Scientist: A tryptophan sits on a helix in this site on the SUKH-4 immunity protein from Streptomyces. How does the minibinder meet it?

The target is: MASAPLRAPHAYPTTERMIMSNESIDEESPQFSMTQLHFRESVEDPRVPKYFDVPDEAIGSVYQALDFLEPVTIGAHGEFVKFGSTGLFGSILWDPRTGHVVQSGKSLEHVVLVNTNLERFSLCVRGLIERYPFDADEGGDSWDAAAQDVEDFLRHTDPEAYATEGNLWYELKWDIINGDFS

The starting binder is: MVTAEKFRELLEEAGLEVSDENVEKIYEFLSLVYGEEFTEELARKFVARPSGEQRRRIEAKLLKVAEEQGELVGEEYSNLVLRLMRQIARKRYE

Predicted structure:
Amino acid sequence: MASAPLRAPHAYPTTERMIMSNESIDEESPQFSMTQLHFRESVEDPRVPKYFDVPDEAIGSVYQALDFLEPVTIGAHGEFVKFGSTGLFGSILWDPRTGHVVQSGKSLEHVVLVNTNLERFSLCVRGLIERYPFDADEGGDSWDAAAQDVEDFLRHTDPEAYATEGNLWYELKWDIINGDFS
Amino acid sequence: MVTAEKFRELLEEAGLEVSDENVEKIYEFLSLVYGEEFTEELARKFVARPSGEQRRRIEAKLLKVAEEQGELVGEEYSNLVLRLMRQIARKRYE
């Protein structure tokens, strides 16, 4: 299972890879899909599920699932289960104490809430994918409207996630407004 | 190339709150990204609204920095630049 095809694209999903593999085809919206992740070695913590059903990936570098679940320690915050990555350097993790989905950086020194549970995280990823490409037209007005629609959706789906300044979902509005997905 | 002092002035004129230390780091990084093309005109355009092309060049450089100097160094520059670009977006949105 170390080299499953679905995992390899997660390590290297880029605009260029997607363009090169589908360049001669009219580009469609990315599709939402779930994947089941397992630990490389079993974890002896009754609060931790043996496997996670998580989204496979989101648009661009917003989120990608790992190949395997990874137990990690984040400083004084304790033990977490890393299941994905965000951006070039960020981690997406699950907190067995609360059921929260959180993010941290490469150094694993801080914790920021992303979603109140895995199910709402998956709904947010799905809703984001369904709204891509956030208006194909280049222009501030189009991107502003798309960003507001995404904000409204995220607030409805998981209000606590959107209230946390600095997290993935809260900051996504400004990335859409900047045209980062165009 | 725009000077570090002029770049700092452009940020202040735009009402962007960035510490002196962070301004120096951002300036050094953007100078590596754009090289001789990092003129006062390009800096003004960046501070007003970074283009998609300007952002793609930043991402390409972040990957090279991470490969050559380590992922923690790459992350530091990424956090500084993303935070600045989000501040710029907030100013424009208002």

Colleague: The end of binder helix 5 lies across that tryptophan, target Trp174, among acidic neighbours. Helix 4 and the start of helix 5 reach target loops bearing Leu88, Phe89 and Lys106. Every structure and binding outcome here is computed, not measured.

Scientist: The first trial is L72W+A89E, in helix 5. Binder Leu72 touches target Lys106 and Ser107, and binder Ala89 rests on Trp174. What happens?

Colleague: It ranks far lower than the start, which remains the working design. The binder cannot be placed reliably. Glutamate may crowd the target's tryptophan, though the bulk at 72 could also contribute.

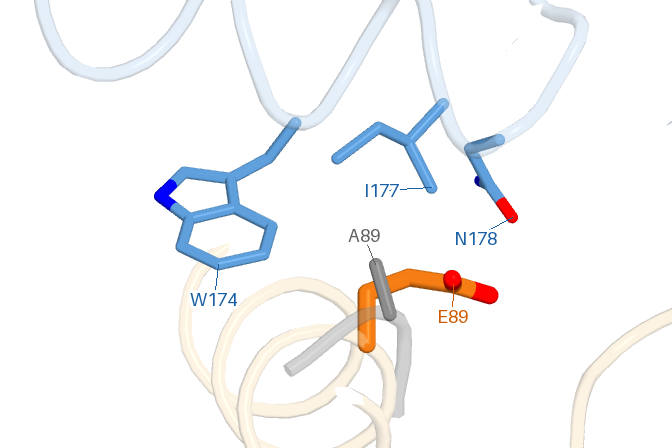
A89E near target Trp174, Ile177 and Asn178, with the old side chain gray, the new one orange and target residues blue. Only one of the repeated predictions is pictured each time, with dashes for its possible hydrogen bonds; the text goes by what most predictions agree on, which may be fewer bonds.

Scientist: And E71Q+Y93F? Binder Glu71 touches target Phe89 and salt-bridges Lys106. Binder Tyr93 lies against target Asp144, Lys173, Trp174 and Ile177, and hydrogen-bonds to Gln148.

Colleague: That is predicted to impair binding. The binder shifts, with Gln71 touching only Lys106 and Phe93 keeping the ring contacts but not the hydrogen bond. Losing the charge, the hydroxyl or both probably explains it.

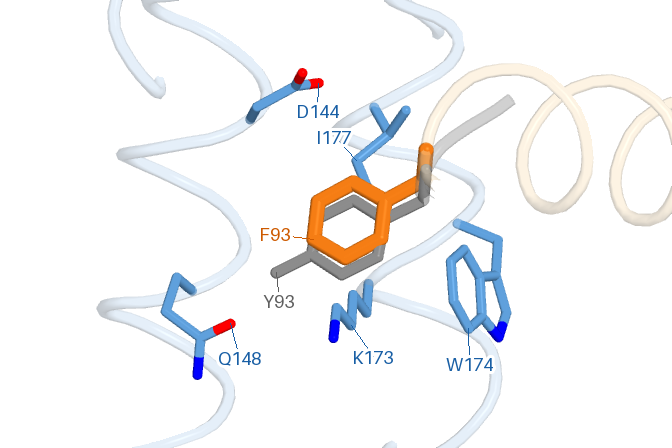
Y93F among target Asp144, Gln148, Lys173, Trp174 and Ile177.

Scientist: What about E71I+G74Q, replacing that same glutamate and binder Gly74, which grazes target Phe89?

Colleague: It underperforms badly in silico, with no dependable binding arrangement. Isoleucine cannot pair with the charge of target Lys106, and glutamine may be too long beside Phe89.

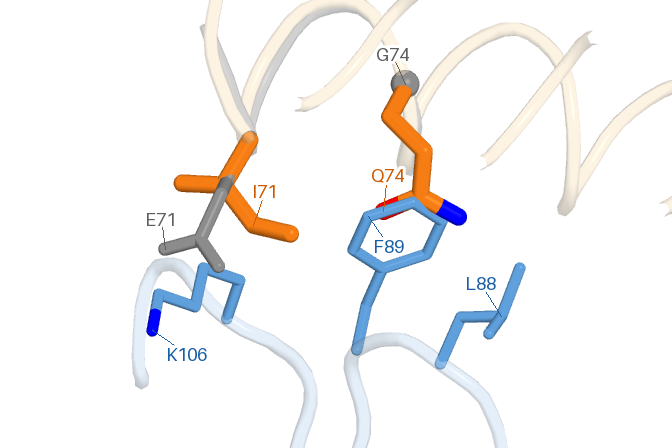
E71I+G74Q overlaid on the earlier pose, near target Leu88, Phe89 and Lys106.

Scientist: R86A+A89T changes binder Arg86, which contacts target Glu171 and Trp174 and salt-bridges Asp175, along with the alanine on Trp174. How does it fare?

Colleague: Binding is predicted to diminish sharply, and the placement becomes uncertain. Alanine gives up arginine's reach and charge, while branched threonine may fit poorly against the ring.

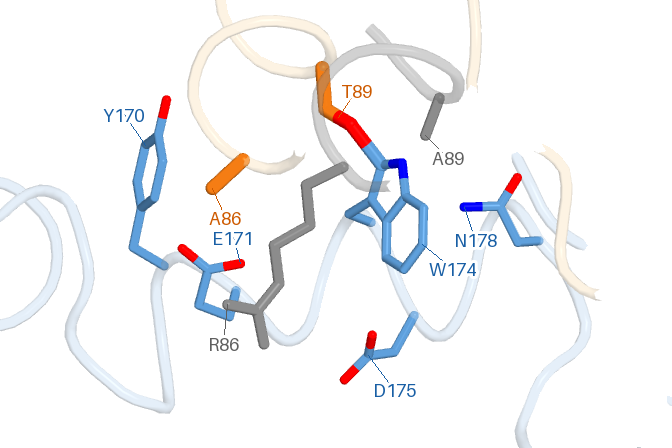
R86A+A89T beside target Glu171, Trp174 and Asp175.

Scientist: Then L72D+Y93H, altering the binder's leucine by target Lys106 and its tyrosine bonded to Gln148?

Colleague: This ranks lower, without a trustworthy pose. Aspartate removes a nonpolar surface, and the shorter histidine may not reproduce tyrosine's contacts. Either could matter.

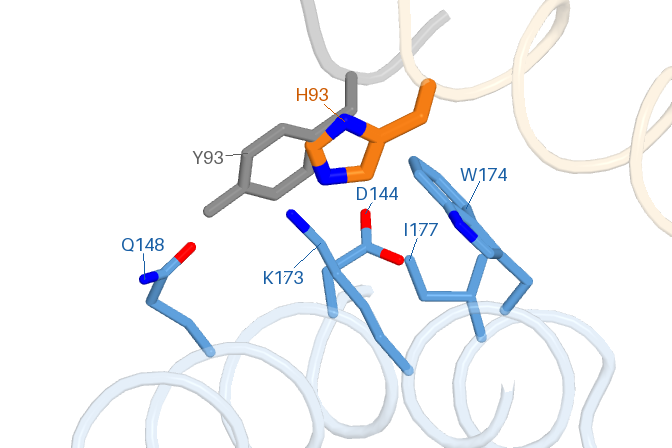
Y93H with target Asp144, Gln148 and Trp174.

Scientist: Consider R55I+R92H. Binder Arg55, in helix 4, salt-bridges target Asp180, and binder Arg92, in helix 5, hydrogen-bonds to the backbone of Ile177.

Colleague: The pair underperforms in silico. In a shifted pose, Ile55 touches Asp180 without a salt bridge, and His92 finds no lasting contact. Long, positive side chains seem better suited to these oxygen partners.

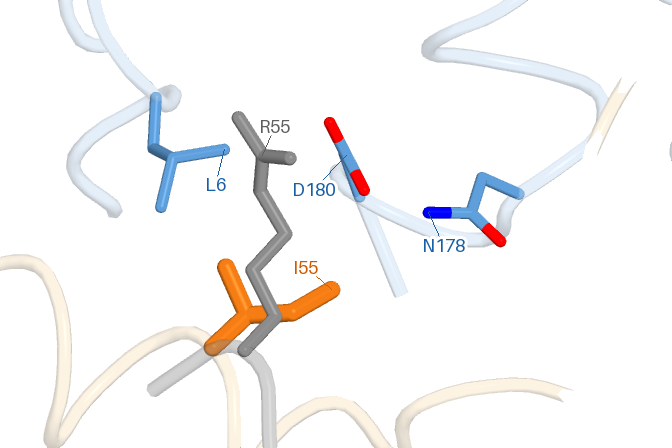
R55I near target Leu6, Asn178 and Asp180.

Scientist: What of S78I+R90M? In helix 5, binder Ser78 touches target Phe89, while binder Arg90 lies on Trp174 and salt-bridges Glu165 and Glu171.

Colleague: It is predicted to impair binding severely, so the start is still the working design. No reliable pose emerges. Methionine cannot form those bridges, and isoleucine might crowd Phe89.

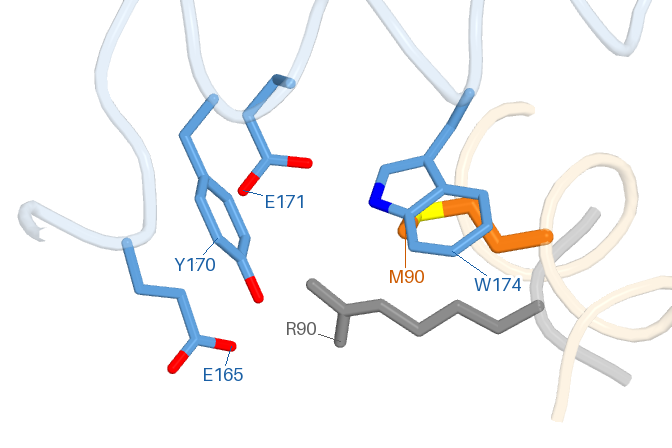
R90M overlaid on the earlier pose, near target Glu165, Glu171 and Trp174.

Scientist: And G74A+S78E, where the binder's glycine skims target Phe89 and its serine rests against it?

Colleague: This ranks far higher and becomes the working design. Both new side chains contact Phe89, and the pose shifts. Binder Arg55 gains a salt bridge to target Asp175, and binder Ala89 reaches Ile177. Alanine probably steadies the helix and fills a small gap, while glutamate's methylenes can line the ring, but their contributions cannot be separated.

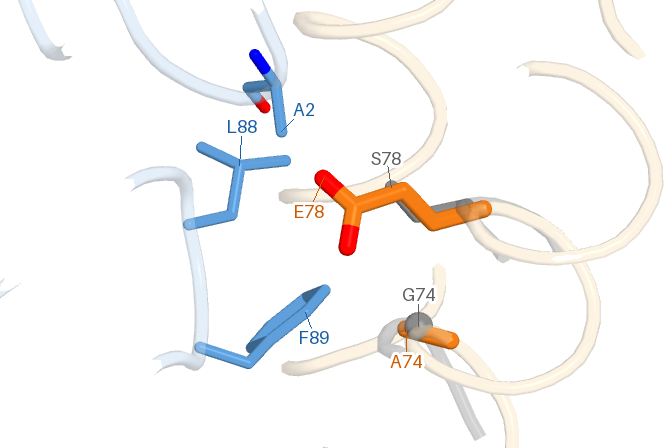
G74A+S78E beside target Ala2, Leu88 and Phe89.

Scientist: From there, what does R86P+R90V do? Both binder arginines lie against target Trp174, and Arg86 also meets Glu171 and bridges to Asp175.

Colleague: It is predicted to diminish binding greatly, leaving the binder's position unresolved. Positive charge disappears beside an acidic surface, and proline likely distorts helix 5.

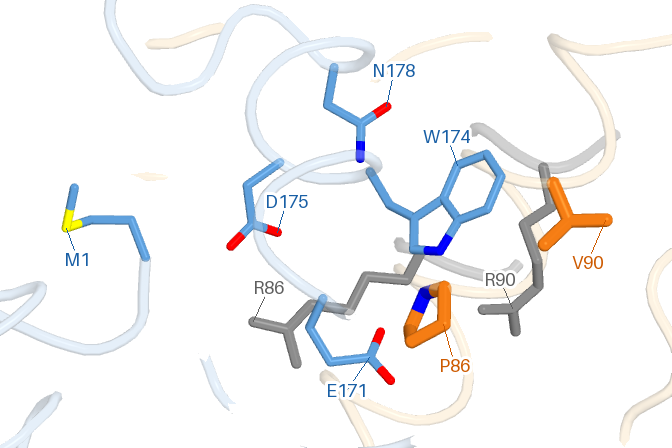
R86P+R90V overlaid on the earlier pose, near target Glu171, Trp174 and Asp175.

Scientist: How about R86Y+R90N, at the same arginines over target Trp174?

Colleague: That also ranks far lower, with no credible placement. Both replacements can hydrogen-bond, which suggests that polarity alone cannot stand in for the arginines' charge and shape.

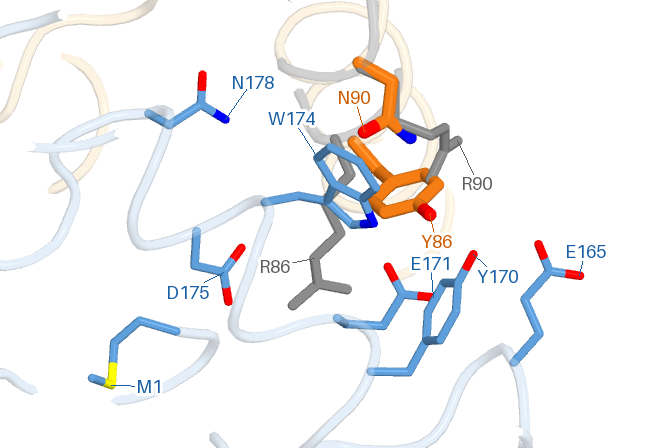
R86Y+R90N overlaid on the earlier pose, near target Glu165, Glu171, Trp174 and Asp175.

Scientist: E59D+L72Y changes binder Glu59, in helix 4, which just brushes target Leu88, and the leucine against Lys106 and Ser107. The result?

Colleague: It ranks about the same and is not carried forward. Asp59 contacts Leu88, and Tyr72 keeps leucine's partners. Binder Arg55 loses target Asp175 and binder Ala89 loses Ile177, so gains and losses may cancel.

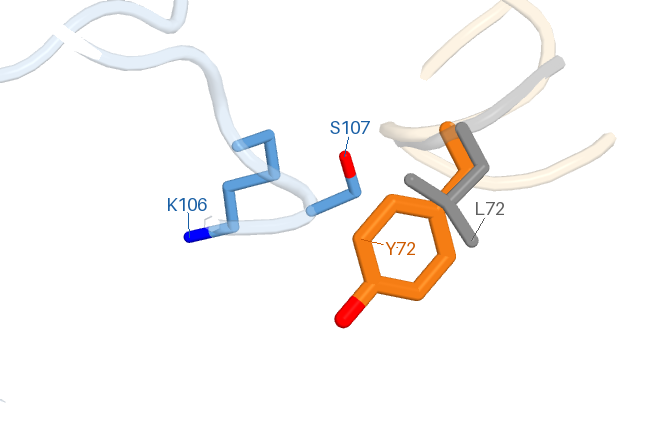
L72Y beside target Lys106 and Ser107.

Scientist: And L72A+A89S? That is the same binder leucine, plus the alanine now touching target Trp174 and Ile177.

Colleague: In silico it underperforms by a wide margin, and the contacts cannot be trusted. Shortening position 72 may lose packing, while serine puts a hydroxyl against nonpolar groups and favors a helix less.

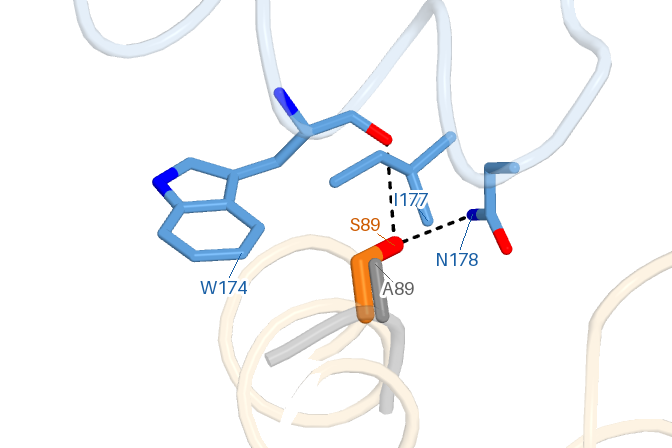
A89S near target Trp174, Ile177 and Asn178.

Scientist: What follows from E59I+R86H, replacing the binder's glutamate near target Leu88 and its arginine bridging to Asp175?

Colleague: Binding is predicted to be heavily impaired. Ile59 has no stable partner. His86 touches target Trp174 and hydrogen-bonds to Glu171 and Asp175, but the salt bridge goes, as do binder Arg55's bridge to Asp175 and Ala89's contact with Ile177. Mostly neutral histidine may be a poor match for these acids.

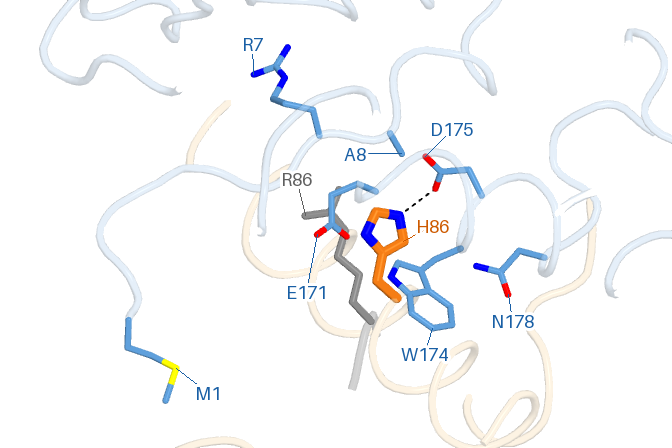
R86H among target Glu171, Trp174, Asp175 and Asn178.

Scientist: E59I+M85Y repeats that mutation by Leu88 and changes binder Met85, in helix 5, whose backbone hydrogen-bonds to target Asn178. Where does it rank?

Colleague: Far lower. The binder moves, and Ile59 now contacts Leu88, but Tyr85 hardly meets Asn178. Binder Arg55 trades its bridge to target Asp175 for a bond to the Gly179 backbone. The bulky ring may displace the helix, though E59I could share responsibility.

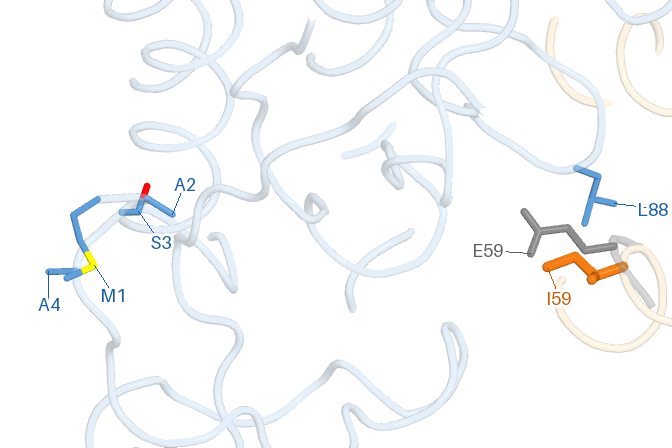
E59I near target Met1, Ala2, Ser3, Ala4 and Leu88.

Scientist: R49H+S51G lies in the loop before helix 4. Binder Arg49 touches target Trp143, and binder Ser51 has no consistent contact. What is predicted?

Colleague: The pair is predicted to improve binding and joins the working design. His49 contacts target Trp143 and Asn178. Binder Gly51 and Gly52 form backbone-to-backbone hydrogen bonds with target Asn178 and Gly179, respectively. Glycine's flexibility may let the chains approach, although histidine could also help.

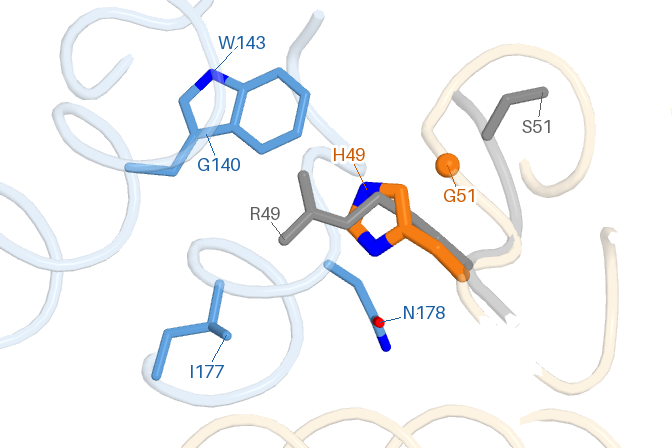
R49H+S51G beside target Gly140, Trp143, Ile177 and Asn178.

Scientist: And E59Y+L72Y? Binder Glu59 now rests on target Leu88, with binder Leu72 still against Lys106 and Ser107.

Colleague: It strongly underperforms in silico. Both tyrosines keep those contacts, but binder Gly51 loses its bond to target Asn178. Since L72Y was tolerated alongside E59D, bulk at 59 is the likelier cause, though the local contacts don't explain it.

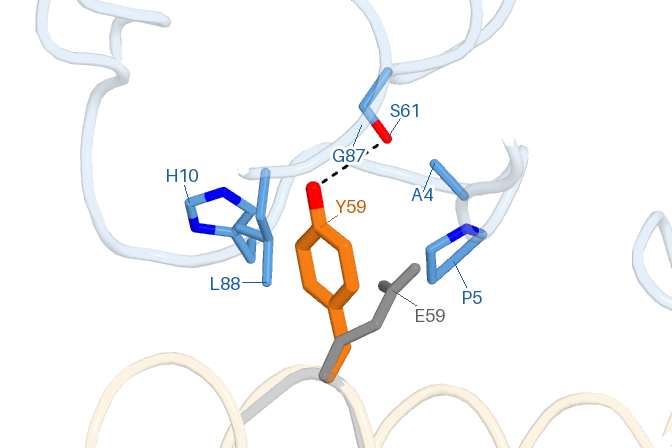
E59Y near target Ser61, Gly87 and Leu88, with the earlier binder overlaid on the new pose.

Scientist: Take E75F+E78M. Both helix 5 glutamates touch target Phe89, and binder Glu75 also meets Gly105 and Lys106, hydrogen-bonding to the lysine's backbone.

Colleague: That is predicted to diminish binding. Phe75 keeps its neighbours but loses the hydrogen bond, while Met78 touches target Leu88 and Phe89. Extra nonpolar contact apparently doesn't make up for what the glutamates supply.

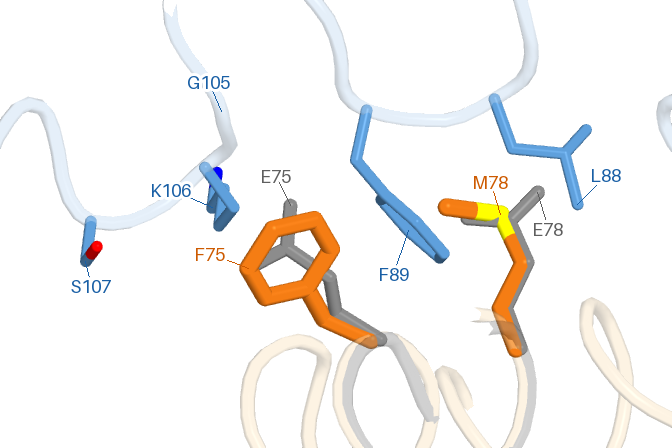
E75F+E78M near target Leu88, Phe89, Gly105 and Lys106, with the earlier binder overlaid on the new pose.

Scientist: What about E78R+R86K? Binder Glu78 sits on target Phe89, and binder Arg86, against Trp174, now salt-bridges both Glu171 and Asp175.

Colleague: It ranks much lower, with no dependable pose. Lysine keeps the charge but may miss the interactions of arginine's broad guanidinium group. The charge reversal at 78 could equally be responsible.

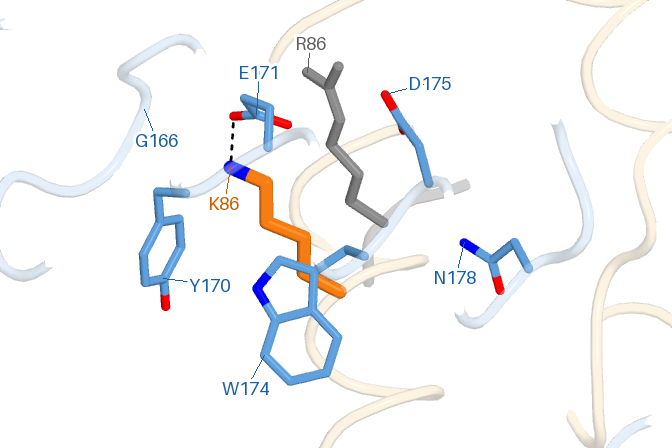
R86K beside target Glu171, Trp174 and Asp175.

Scientist: Which design comes out best overall?

Colleague: The one carrying R49H+S51G+G74A+S78E, which ranks far higher than the start and has a confidently predicted interface.

Its sequence is: MVTAEKFRELLEEAGLEVSDENVEKIYEFLSLVYGEEFTEELARKFVAHPGGEQRRRIEAKLLKVAEEQGELVAEEYENLVLRLMRQIARKRYE

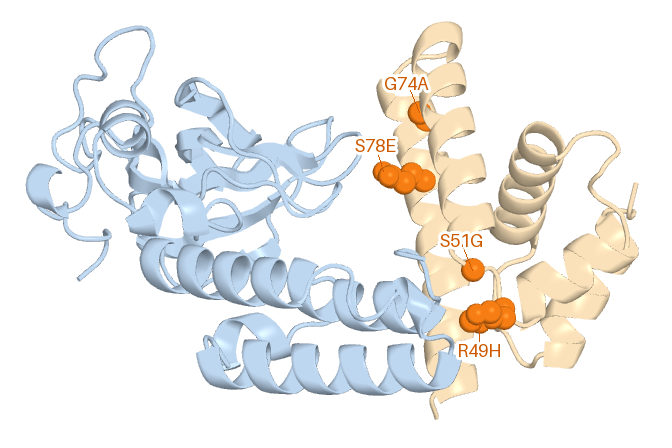
The whole final complex, with the target pale blue, the binder pale orange and side chains that differ from the start as orange spheres.

Scientist: So what does this target want from a binder?

Colleague: Around target Trp174, the predictions favor a small alanine at binder position 89, arginines at 86 and 90 that touch the ring and pair with nearby acids, and a tyrosine at 93 whose hydroxyl reaches target Gln148. Binder Arg55 and Arg92 add salt bridges, and the backbone of binder Met85 bonds to target Asn178.

At target Leu88 and Phe89, they favor close packing from binder Leu62, Leu63, Ala66, Ala74 and Glu78. Target Lys106 suits the binder's acidic Glu71 and Glu75, with a sizeable side chain such as leucine at 72. The binder loop does best with His49 and Gly51, its backbone bonding to the target's.

The predictions argue against removing the arginines, enlarging position 89 or making it polar, putting bulky hydrophobic residues at 59 or proline in helix 5, and trading hydrogen bonds for nonpolar contact. Because the mutations come in pairs, each single-position preference remains an inference.